# Fitting a minibinder to a TATA-box binding protein

Target, the Thermoflavimicrobium TATA-box binding protein or a domain of it: MSWQSWWKVSIVLLYTLCLVGAGESPTQEKRLLQVFDDLGIKLENICLQYSSQLDKPVLSSQMDQFASKLGQSLKFTHIKKETRKDGIRYTAIKKLKRNLTIRFNVINDELDHTWVYPYISLQLMGNGKTTLNWIQVRKKLEDVLNSYGLIPHFYYTIQGSREMDSSYPEALIDEILIKLKAKEVEAMRTTKTASISAYSPIISEGLQTKGGWMNIQVATRVNSETKRIMLTLGTPIITIEY

Starting binder, 65 residues: MKKRKETIEEKAEDIADIAAFVENSLRLFKSIEPTTKRIRGILFLNMETAKELLKKLKKKKKKIK

The two are predicted to dock like this:
């Protein structure tokens, strides 16, 4: 009797341990923000970017209704339709408290087809004063995306600046890669701009490239007149202008 | 005189920044395998951004002439 009770207690403890680890893991977003803080980089912009092509087709004649219904489900109003030579775009924007902006896009570039696979985009933009309440805003958006059969993986980008010294930008890039335990996969350098693709085992997910598997992009831009360097970090890639 | 020089330098720097971003981004996007609808979506959106910036770049070059 007591031996059987000990076995049941052991099973409950094991089951509990399996559940505890799922809810409290640090986010990749917090890792990138810590790098900025450690390196004295003033945070200026934060971006969460969702984009996907729809998996299920939509009747071309029903695209207006599809974009309107999706936008309403995401709590947007005033969806603007723009007809261009190369496609139709449906856009909406809403501004939330503490400088959070959310942009909604649906793009149909298959105008001559009866059935189309539109592109869907959600972009959350904030600055250094934006609170961590993004988690709850993102979760609500993810629930709607899931209900449309869309896998809700957001790309994360942060951007900021600091004063440059004579060893920048290469010393700064090296420090970032070290802090993220990242190995360079590919690099492009121009006179004032660098873009480094890297892989880190402490960052989840990634993209296959011709140069290898990557899950971090580091970009720098030097302004020699102001003596400042702009730093942009993205996981797996940057989704804003740098 | 100094103000006019700074305006010309600002236009040249803006053109160079746009060109560097577009060049680096297009090279990266072309190297990525579009294995999922999400990856296709990101690539499509970012390529559209690069195309719009190229149009702005061509307009800025015309205005300097």
């Amino acid at each position: 009797m007591s031996w059987q009770s000990w076995w049941k207690v052991s099973i409950v403890l094991l089951y509990t341990l399996c559940l505890v680890g799922a809810g409290e893991s640090p986010t990749q977003e917090k890792r990138l923000l810590q790098v900025f803080d450690d390196l004295g980089i003033k945070l200026e912009n934060i971006c969460l970017q969702y984009s996907s092509q729809l998996d299920k087709p939509v009747l071309s004649s029903q695209m207006d209704q599809f974009a309107s219904k999706l936008g309403q489900s995401l709590k947007f109003t005033h969806i603007k339709k723009e007809t261009r030579k190369d496609g139709i775009r449906y856009t909406a924007i809403k501004k939330l408290k503490r400088n959070l902006t959310i942009r909604f896009n649906v793009i149909n570039d298959e105008l001559d087809h009866t059935w189309v696979y539109p592109y869907i985009s959600l972009q959350l933009m904030g600055n250094g004063k934006t609170t961590l309440n993004w988690i709850q805003v993102r979760k609500k958006l993810e629930d709607v995306l899931n209900s449309y059969g869309l896998i809700p993986h957001f790309y994360y980008t942060i951007q900021g600046s600091r004063e440059m010294d004579s060893s920048y930008p290469e010393a700064l890039i090296d420090e970032i890669l070290i802090k993220l335990k990242a190995k360079e996969v590919e690099a492009m350098r121009t006179t004032k701009t660098a873009s480094i693709s890297a892989y880190s085992p402490i960052i989840s997910e990634g993209l296959q490239t011709k140069g290898g598997w990557m899950n971090i992009q580091v970009a720098t831009r030097v302004n020699s007149e102001t003596k400042r360097i702009m730093l942009t970090l993205g996981t797996p890639i940057i989704t804003i202008e740098y | 005189m100094k103000k006019r020089k700074e305006t010309i330098e600002e236009k040249a720097e803006d053109i160079a920044d746009i060109a560097a971003f577009v060049e680096n981004s297009l090279r990266l996007f072309k190297s990525i395998e579009p294995t999922t609808k999400r990856i296709r979506g990101i690539l499509f959106l970012n390529m559209e951004t690069a195309k719009e910036l190229l149009k702005k770049l061509k307009k800025k070059k015309k205005k300097i002439k």

The site is a set of target strands and their adjoining loops. Binder helix 1 lies against target M188, R221 and Y242, the connecting loop follows target L207 and Q208, and helix 2 crosses the strands bearing target S51, I107 and Y119. Every structure and binding outcome here is a computer prediction, with no assay behind it. All changes are to the binder, each made on the running best, initially the starting design.

## The two helices and their connecting loop

Is E23Q+K37R beneficial, detrimental or neutral?

Neutral, by prediction, so the starting design stays. Q23 only grazes target T190, where E23 has no steady partner. R37 keeps the backbone hydrogen bond to target Q53 and extends its packing to target D55 and Y117, without evident gain.

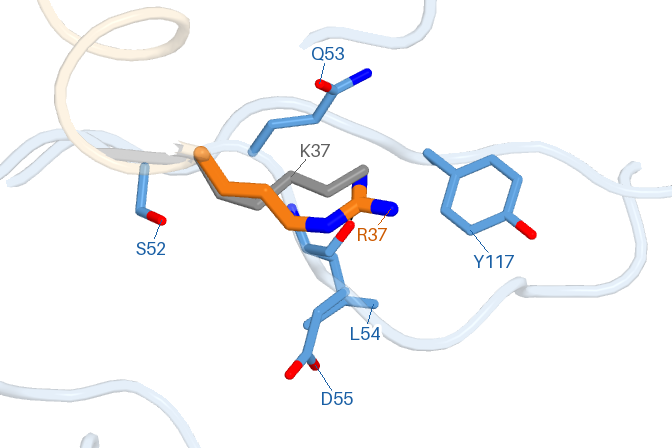
K37R near target Q53, D55 and Y117, with the old side chain gray, the new one orange and target residues blue. These views use one predicted model apiece and draw its polar contacts as dashes; the text goes by what most predictions agree on, which may be fewer bonds.

Does D17E+L28A send predicted binding up, down or leave it flat?

Down, sharply. The longer E17 retains the salt bridge to target R221. L28 brushes target S197, M214 and Q217, whereas alanine makes no lasting contact. Leucine may matter more than its light touch suggests, but the two changes cannot be separated.

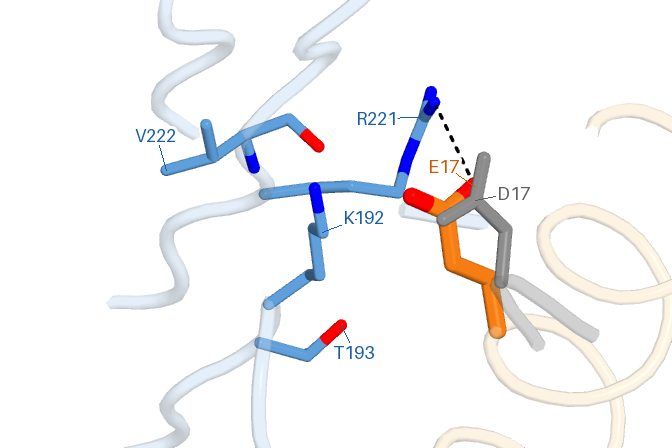
D17E beside target K192, T193 and R221.

What is the expected effect of E9K+F29G?

It is expected to diminish binding greatly. Neither position steadily touches the target before or after, so their contacts do not explain it. Replacing a large ring with flexible glycine could destabilize helix 1.

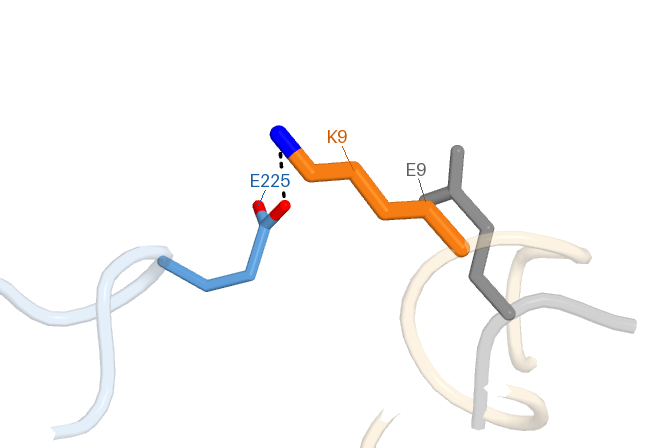
E9K with target E225.

Which label suits F21K+E33T: beneficial, detrimental or neutral?

Detrimental, in the model. K21 keeps phenylalanine's contact with target Y242 and hydrogen-bonds to its backbone, but brings a positive charge close to target R221. T33 loses the loop's backbone hydrogen bond to target Q208. Either cost could contribute.

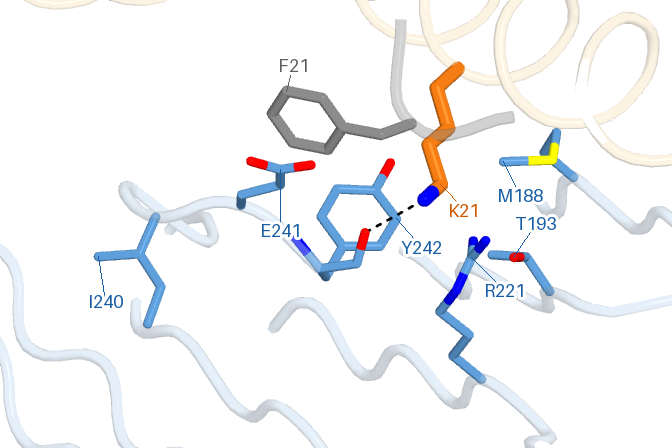
F21K among target T193, R221 and Y242.

Up, down or flat: where does N24Y+R27L take binding?

Flat, as computed, and neither change is kept. Y24 rests on target M188 just as asparagine does. L27 gives up arginine's contact with that methionine and its salt bridge to target E186, suggesting that the bridge is dispensable or offset by other packing.

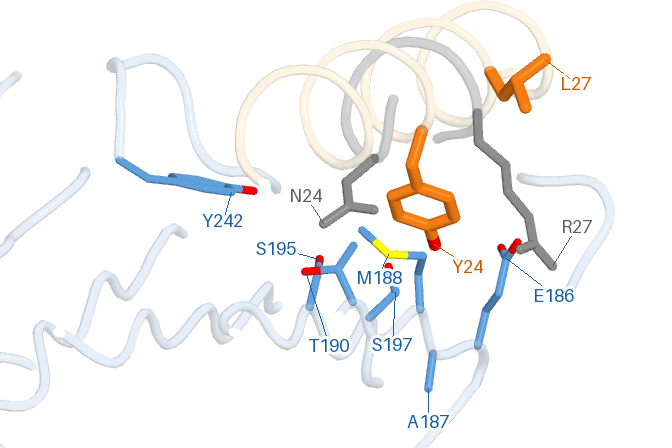
N24Y+R27L near target E186 and M188.

How is N24K+L45F expected to affect binding?

It is expected to enhance binding, and this design becomes the running best. L45 leans on target Q49, while F45 spreads across target S51, N105, I107, Y119, I120 and S121. A broad ring plausibly covers these strands better than a branched chain. K24 also reaches further than asparagine, adding target R189 and T190 to M188, so neither change earns sole credit.

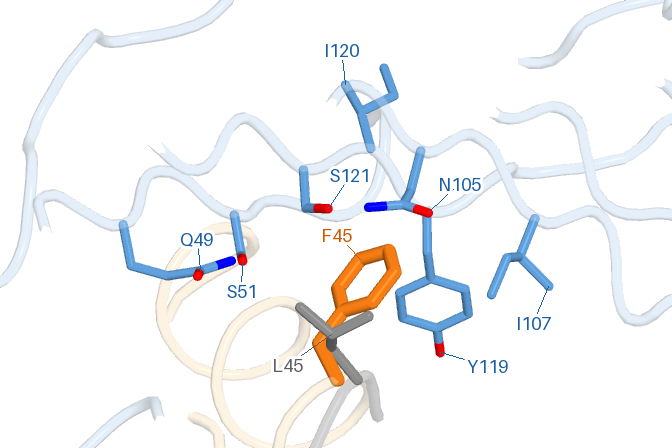
L45F against target S51, N105, I107, Y119 and S121.

Would K37I+L53I count as beneficial, detrimental or neutral?

Strongly detrimental, by prediction. In the running best, K37 lies against target Q53 and D55, and L53 against target E241. The new design cannot be placed reliably, leaving its contacts unknown. Isoleucine branches close to the backbone and may suit helix 2 less well.

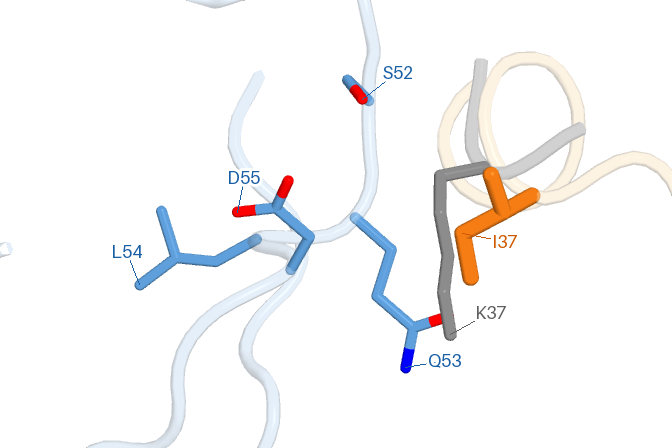
K37I near target Q53, L54 and D55.

## Around target T193 and I107

Is binding up, down or flat with F21N+E33R?

Flat in the prediction, so the running best stands. F21 covers a patch including target M188, T190, T193 and Y242. N21 covers less but hydrogen-bonds to target T193 and the Y242 backbone, which may compensate. R33 preserves the backbone bond to target Q208 despite the reversed charge.

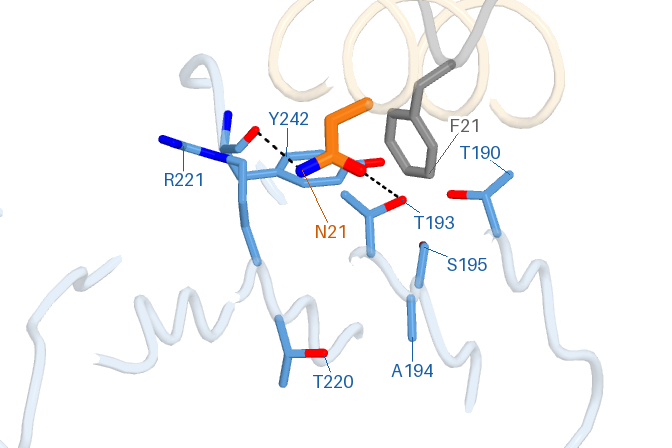
F21N beside target T190, T193 and Y242.

What should we expect from A20V+E33K?

Weaker predicted binding. V20 presses on target T190 and T193, where alanine only skims T190, and neighboring binder residues D17, F21 and K24 each lose some packing. K33 keeps the backbone bond to target Q208. Crowding by valine is a plausible cause, though it is not tested alone.

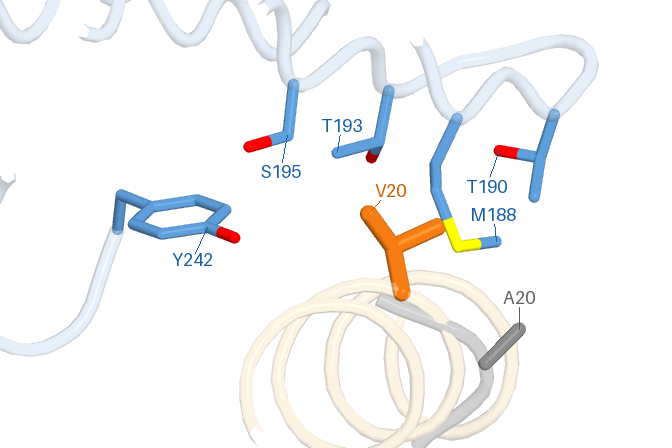
A20V near target T190 and T193, with the old binder laid onto the new pose.

Beneficial, detrimental or neutral: which describes F44Y+E52P?

Neutral, as modelled, and the pair is left behind. Y44 keeps the ring against target I107 and Y119 and adds a hydrogen bond to target D109. P52 loses the salt bridge to target R84, and proline generally strains helices. A gain and a loss may cancel.

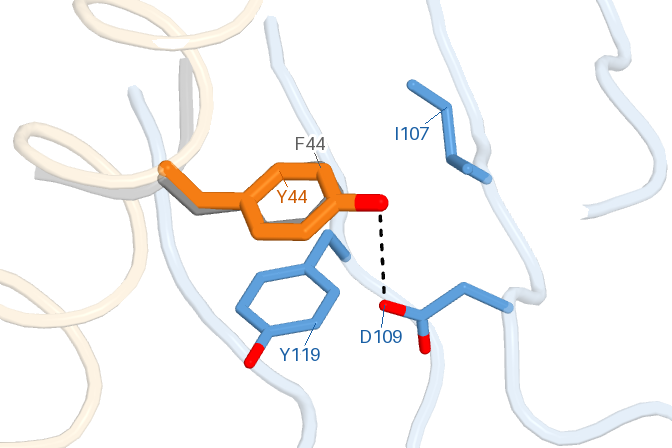
F44Y with target I107, D109 and Y119.

Does binding rise, fall or stay flat with D17V+L53K?

It is predicted to stay flat, leaving the running best in place. Valine cannot reproduce D17's hydrogen bonds to the target loop from T190 to T193. The binder shifts, and V17 settles against target R221 and Y242, perhaps a comparable fit. K53 touches target E241, as leucine does.

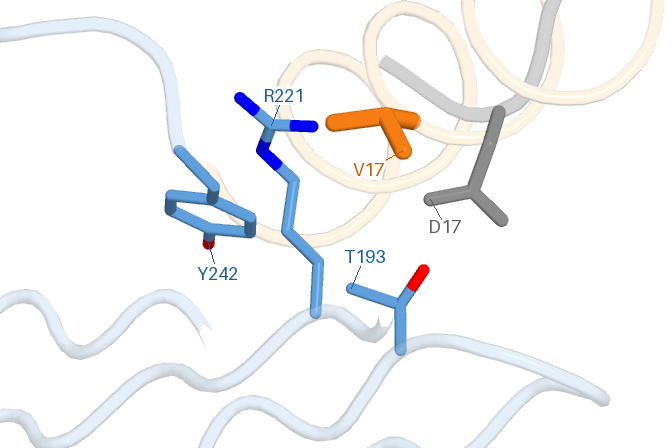
D17V near target T193, R221 and Y242, with the old binder laid onto the new pose.

What is S31W+T49K expected to do to binding?

It is expected to weaken binding considerably. W31 extends beyond serine's partner, target K210, to E186, T209 and G211. K49 meets target I240, where threonine only grazes target E241. Meanwhile, binder D17 loses its hydrogen bond to target T193, and binder F21 leaves target M188. The added bulk may create local contacts at the expense of the wider fit.

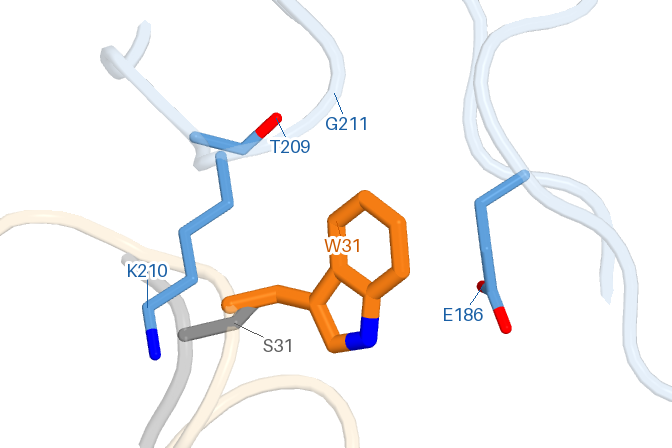
S31W beside target E186, T209, K210 and G211.

Is the label for F21T+E48R beneficial, detrimental or neutral?

Beneficial, by prediction, and both changes join the running best. E48 pairs with target R89 but sits near the like charge of target D86. R48 instead forms a salt bridge with D86 and lies against target I107. T21 trades some of phenylalanine's packing for a hydrogen bond to target T193. Better charge matching is a reasonable explanation, although threonine may contribute too.

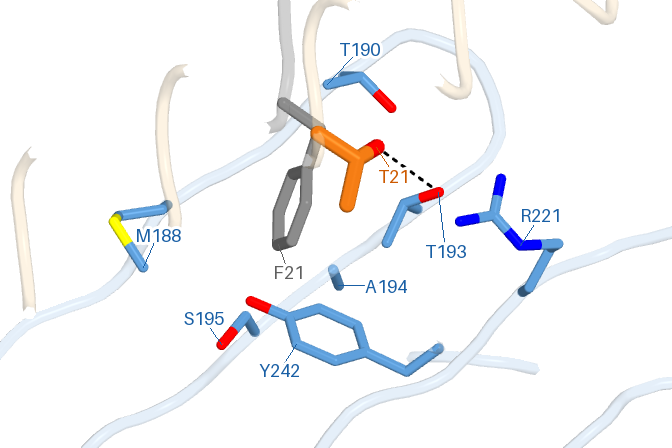
F21T among target T190, T193, R221 and Y242.

## Helix 2 along target Q49 to D55

With E33D+K37R, is binding up, down or flat?

Far down, as computed. The running best has backbone hydrogen bonds from E33 to target Q208 and from K37 to target Q53, but the new design yields no trustworthy arrangement to compare. Since K37R is tolerated in an earlier pairing, suspicion leans toward the shorter D33 or the combination.

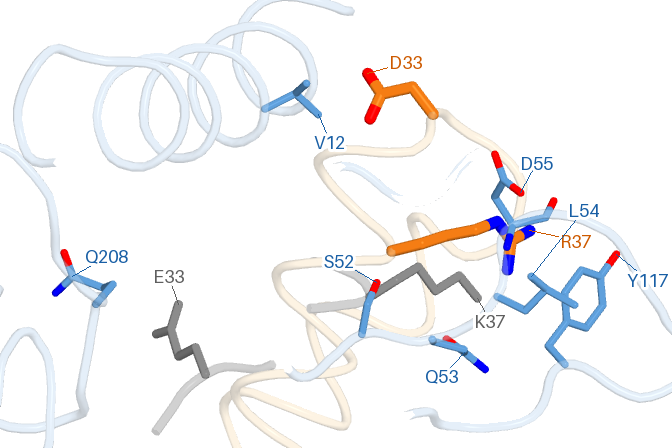
E33D+K37R with target Q53, D55 and Q208.

What effect is expected of K37R+N46I?

A large loss of predicted binding. Beforehand, K37 contacts target Q53 and D55, and N46 rests on target T239. Afterward, the binder's placement is uncertain. Position 46 may prefer a small polar side chain, but there are no dependable new contacts to confirm that.

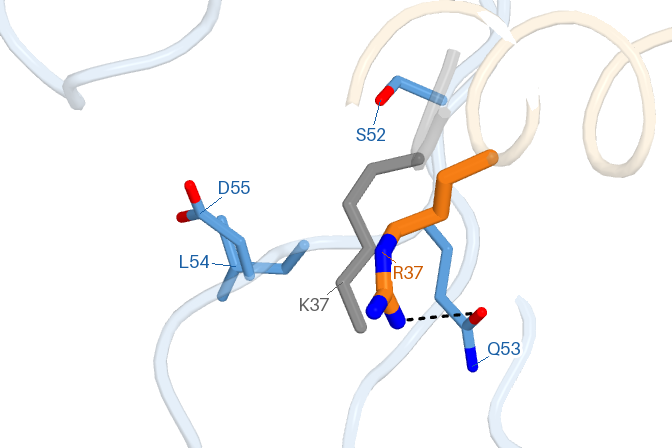
K37R beside target S52, Q53, L54 and D55.

Should R38K+F45L be called beneficial, detrimental or neutral?

Highly detrimental in the model, with no reliable bound position. The changes replace the arginine lying on target I151 and H153 and remove the ring covering target N105, I107 and Y119. This agrees with a role for F45, although again it changes alongside another residue.

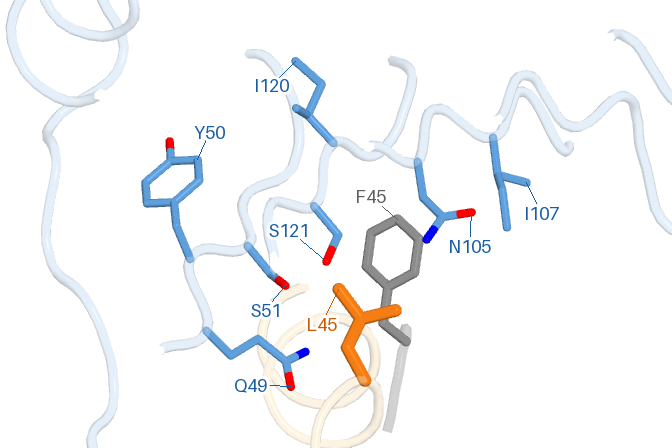
F45L near target S51, N105, I107 and S121, with the variant laid onto the earlier design's pose.

Up, down or flat for K37R+R38N?

Predicted binding is flat, so neither change is adopted. R37 keeps the backbone bond to target Q53 and adds a hydrogen bond to the target L54 backbone. N38 leaves target I151, stays on H153 and bonds to the target S51 backbone. Arginine at 38 therefore appears replaceable in this pairing.

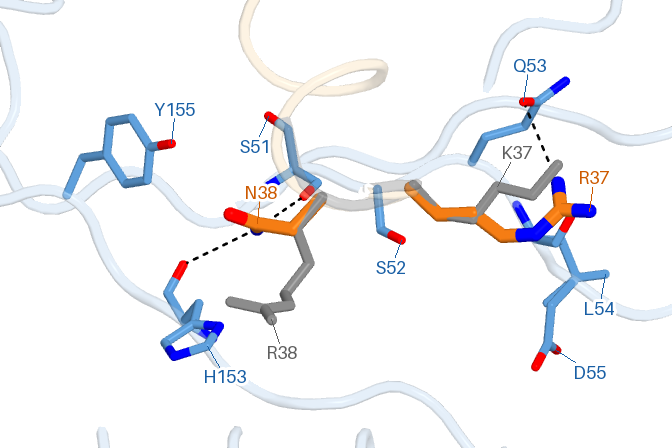
K37R+R38N with target S51, Q53, L54 and H153.

What is the expectation for K37R+I42A?

Much weaker predicted binding. R37 gains hydrogen bonds around target Q53 and L54, but A42 reaches only target Y155, whereas isoleucine also covers target Q49 and S51. With K37R tolerated in two other designs, lost hydrophobic bulk at 42 is the likelier cause.

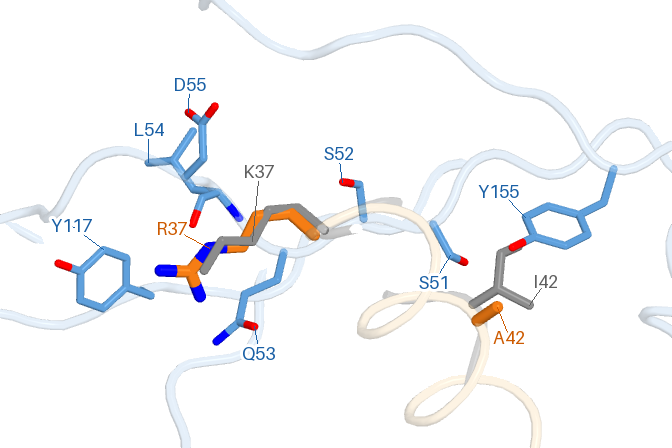
K37R+I42A near target S51, Q53, L54 and Y155.

## The whole interface

The best design overall carries F21T+N24K+L45F+E48R and is predicted to bind far better than the start.

Its sequence: MKKRKETIEEKAEDIADIAATVEKSLRLFKSIEPTTKRIRGILFFNMRTAKELLKKLKKKKKKIK

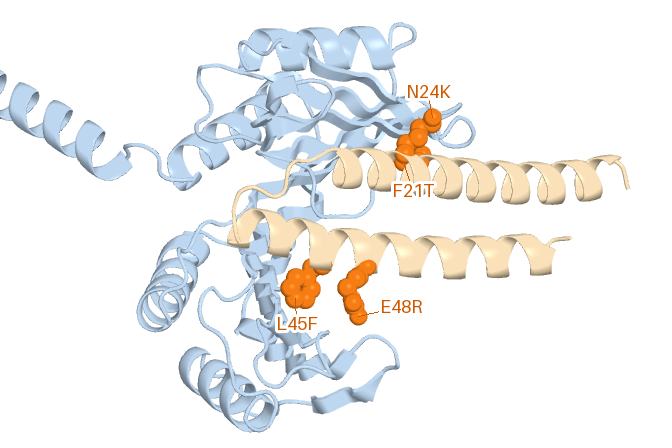
The final complex, with the target pale blue, the binder pale orange and side chains that differ from the start as orange spheres.

On helix 2, the predictions favor substantial hydrophobic side chains against the target strands: isoleucine at 42 over target S51 and Y155, and aromatic rings at 44 and 45 over target I107 and Y119. Beside them, they favor matched charges, with binder R48 facing target D86 and binder E52 facing target R84 and R89.

On helix 1, the favored arrangement is polar near the target loop from T190 to T193, with D17 and T21 supplying hydrogen bonds, although other residues are tolerated at both positions. Binder K24 and L28 cover target M188, and binder F29 meets target I237. Between these patches, binder positions 33 and 37 make backbone bonds to target Q208 and Q53, and long side chains appear to suit them best.

Because the changes come in pairs, single-position preferences remain inferences. With that limit, the predictions argue against shrinking binder positions 28, 29, 42 or 45, adding bulk at 20, 31 or 49, placing shorter or beta-branched residues at 33 or 37, and putting isoleucine at 46. They favor extra contact only where the rest of the interface keeps its fit.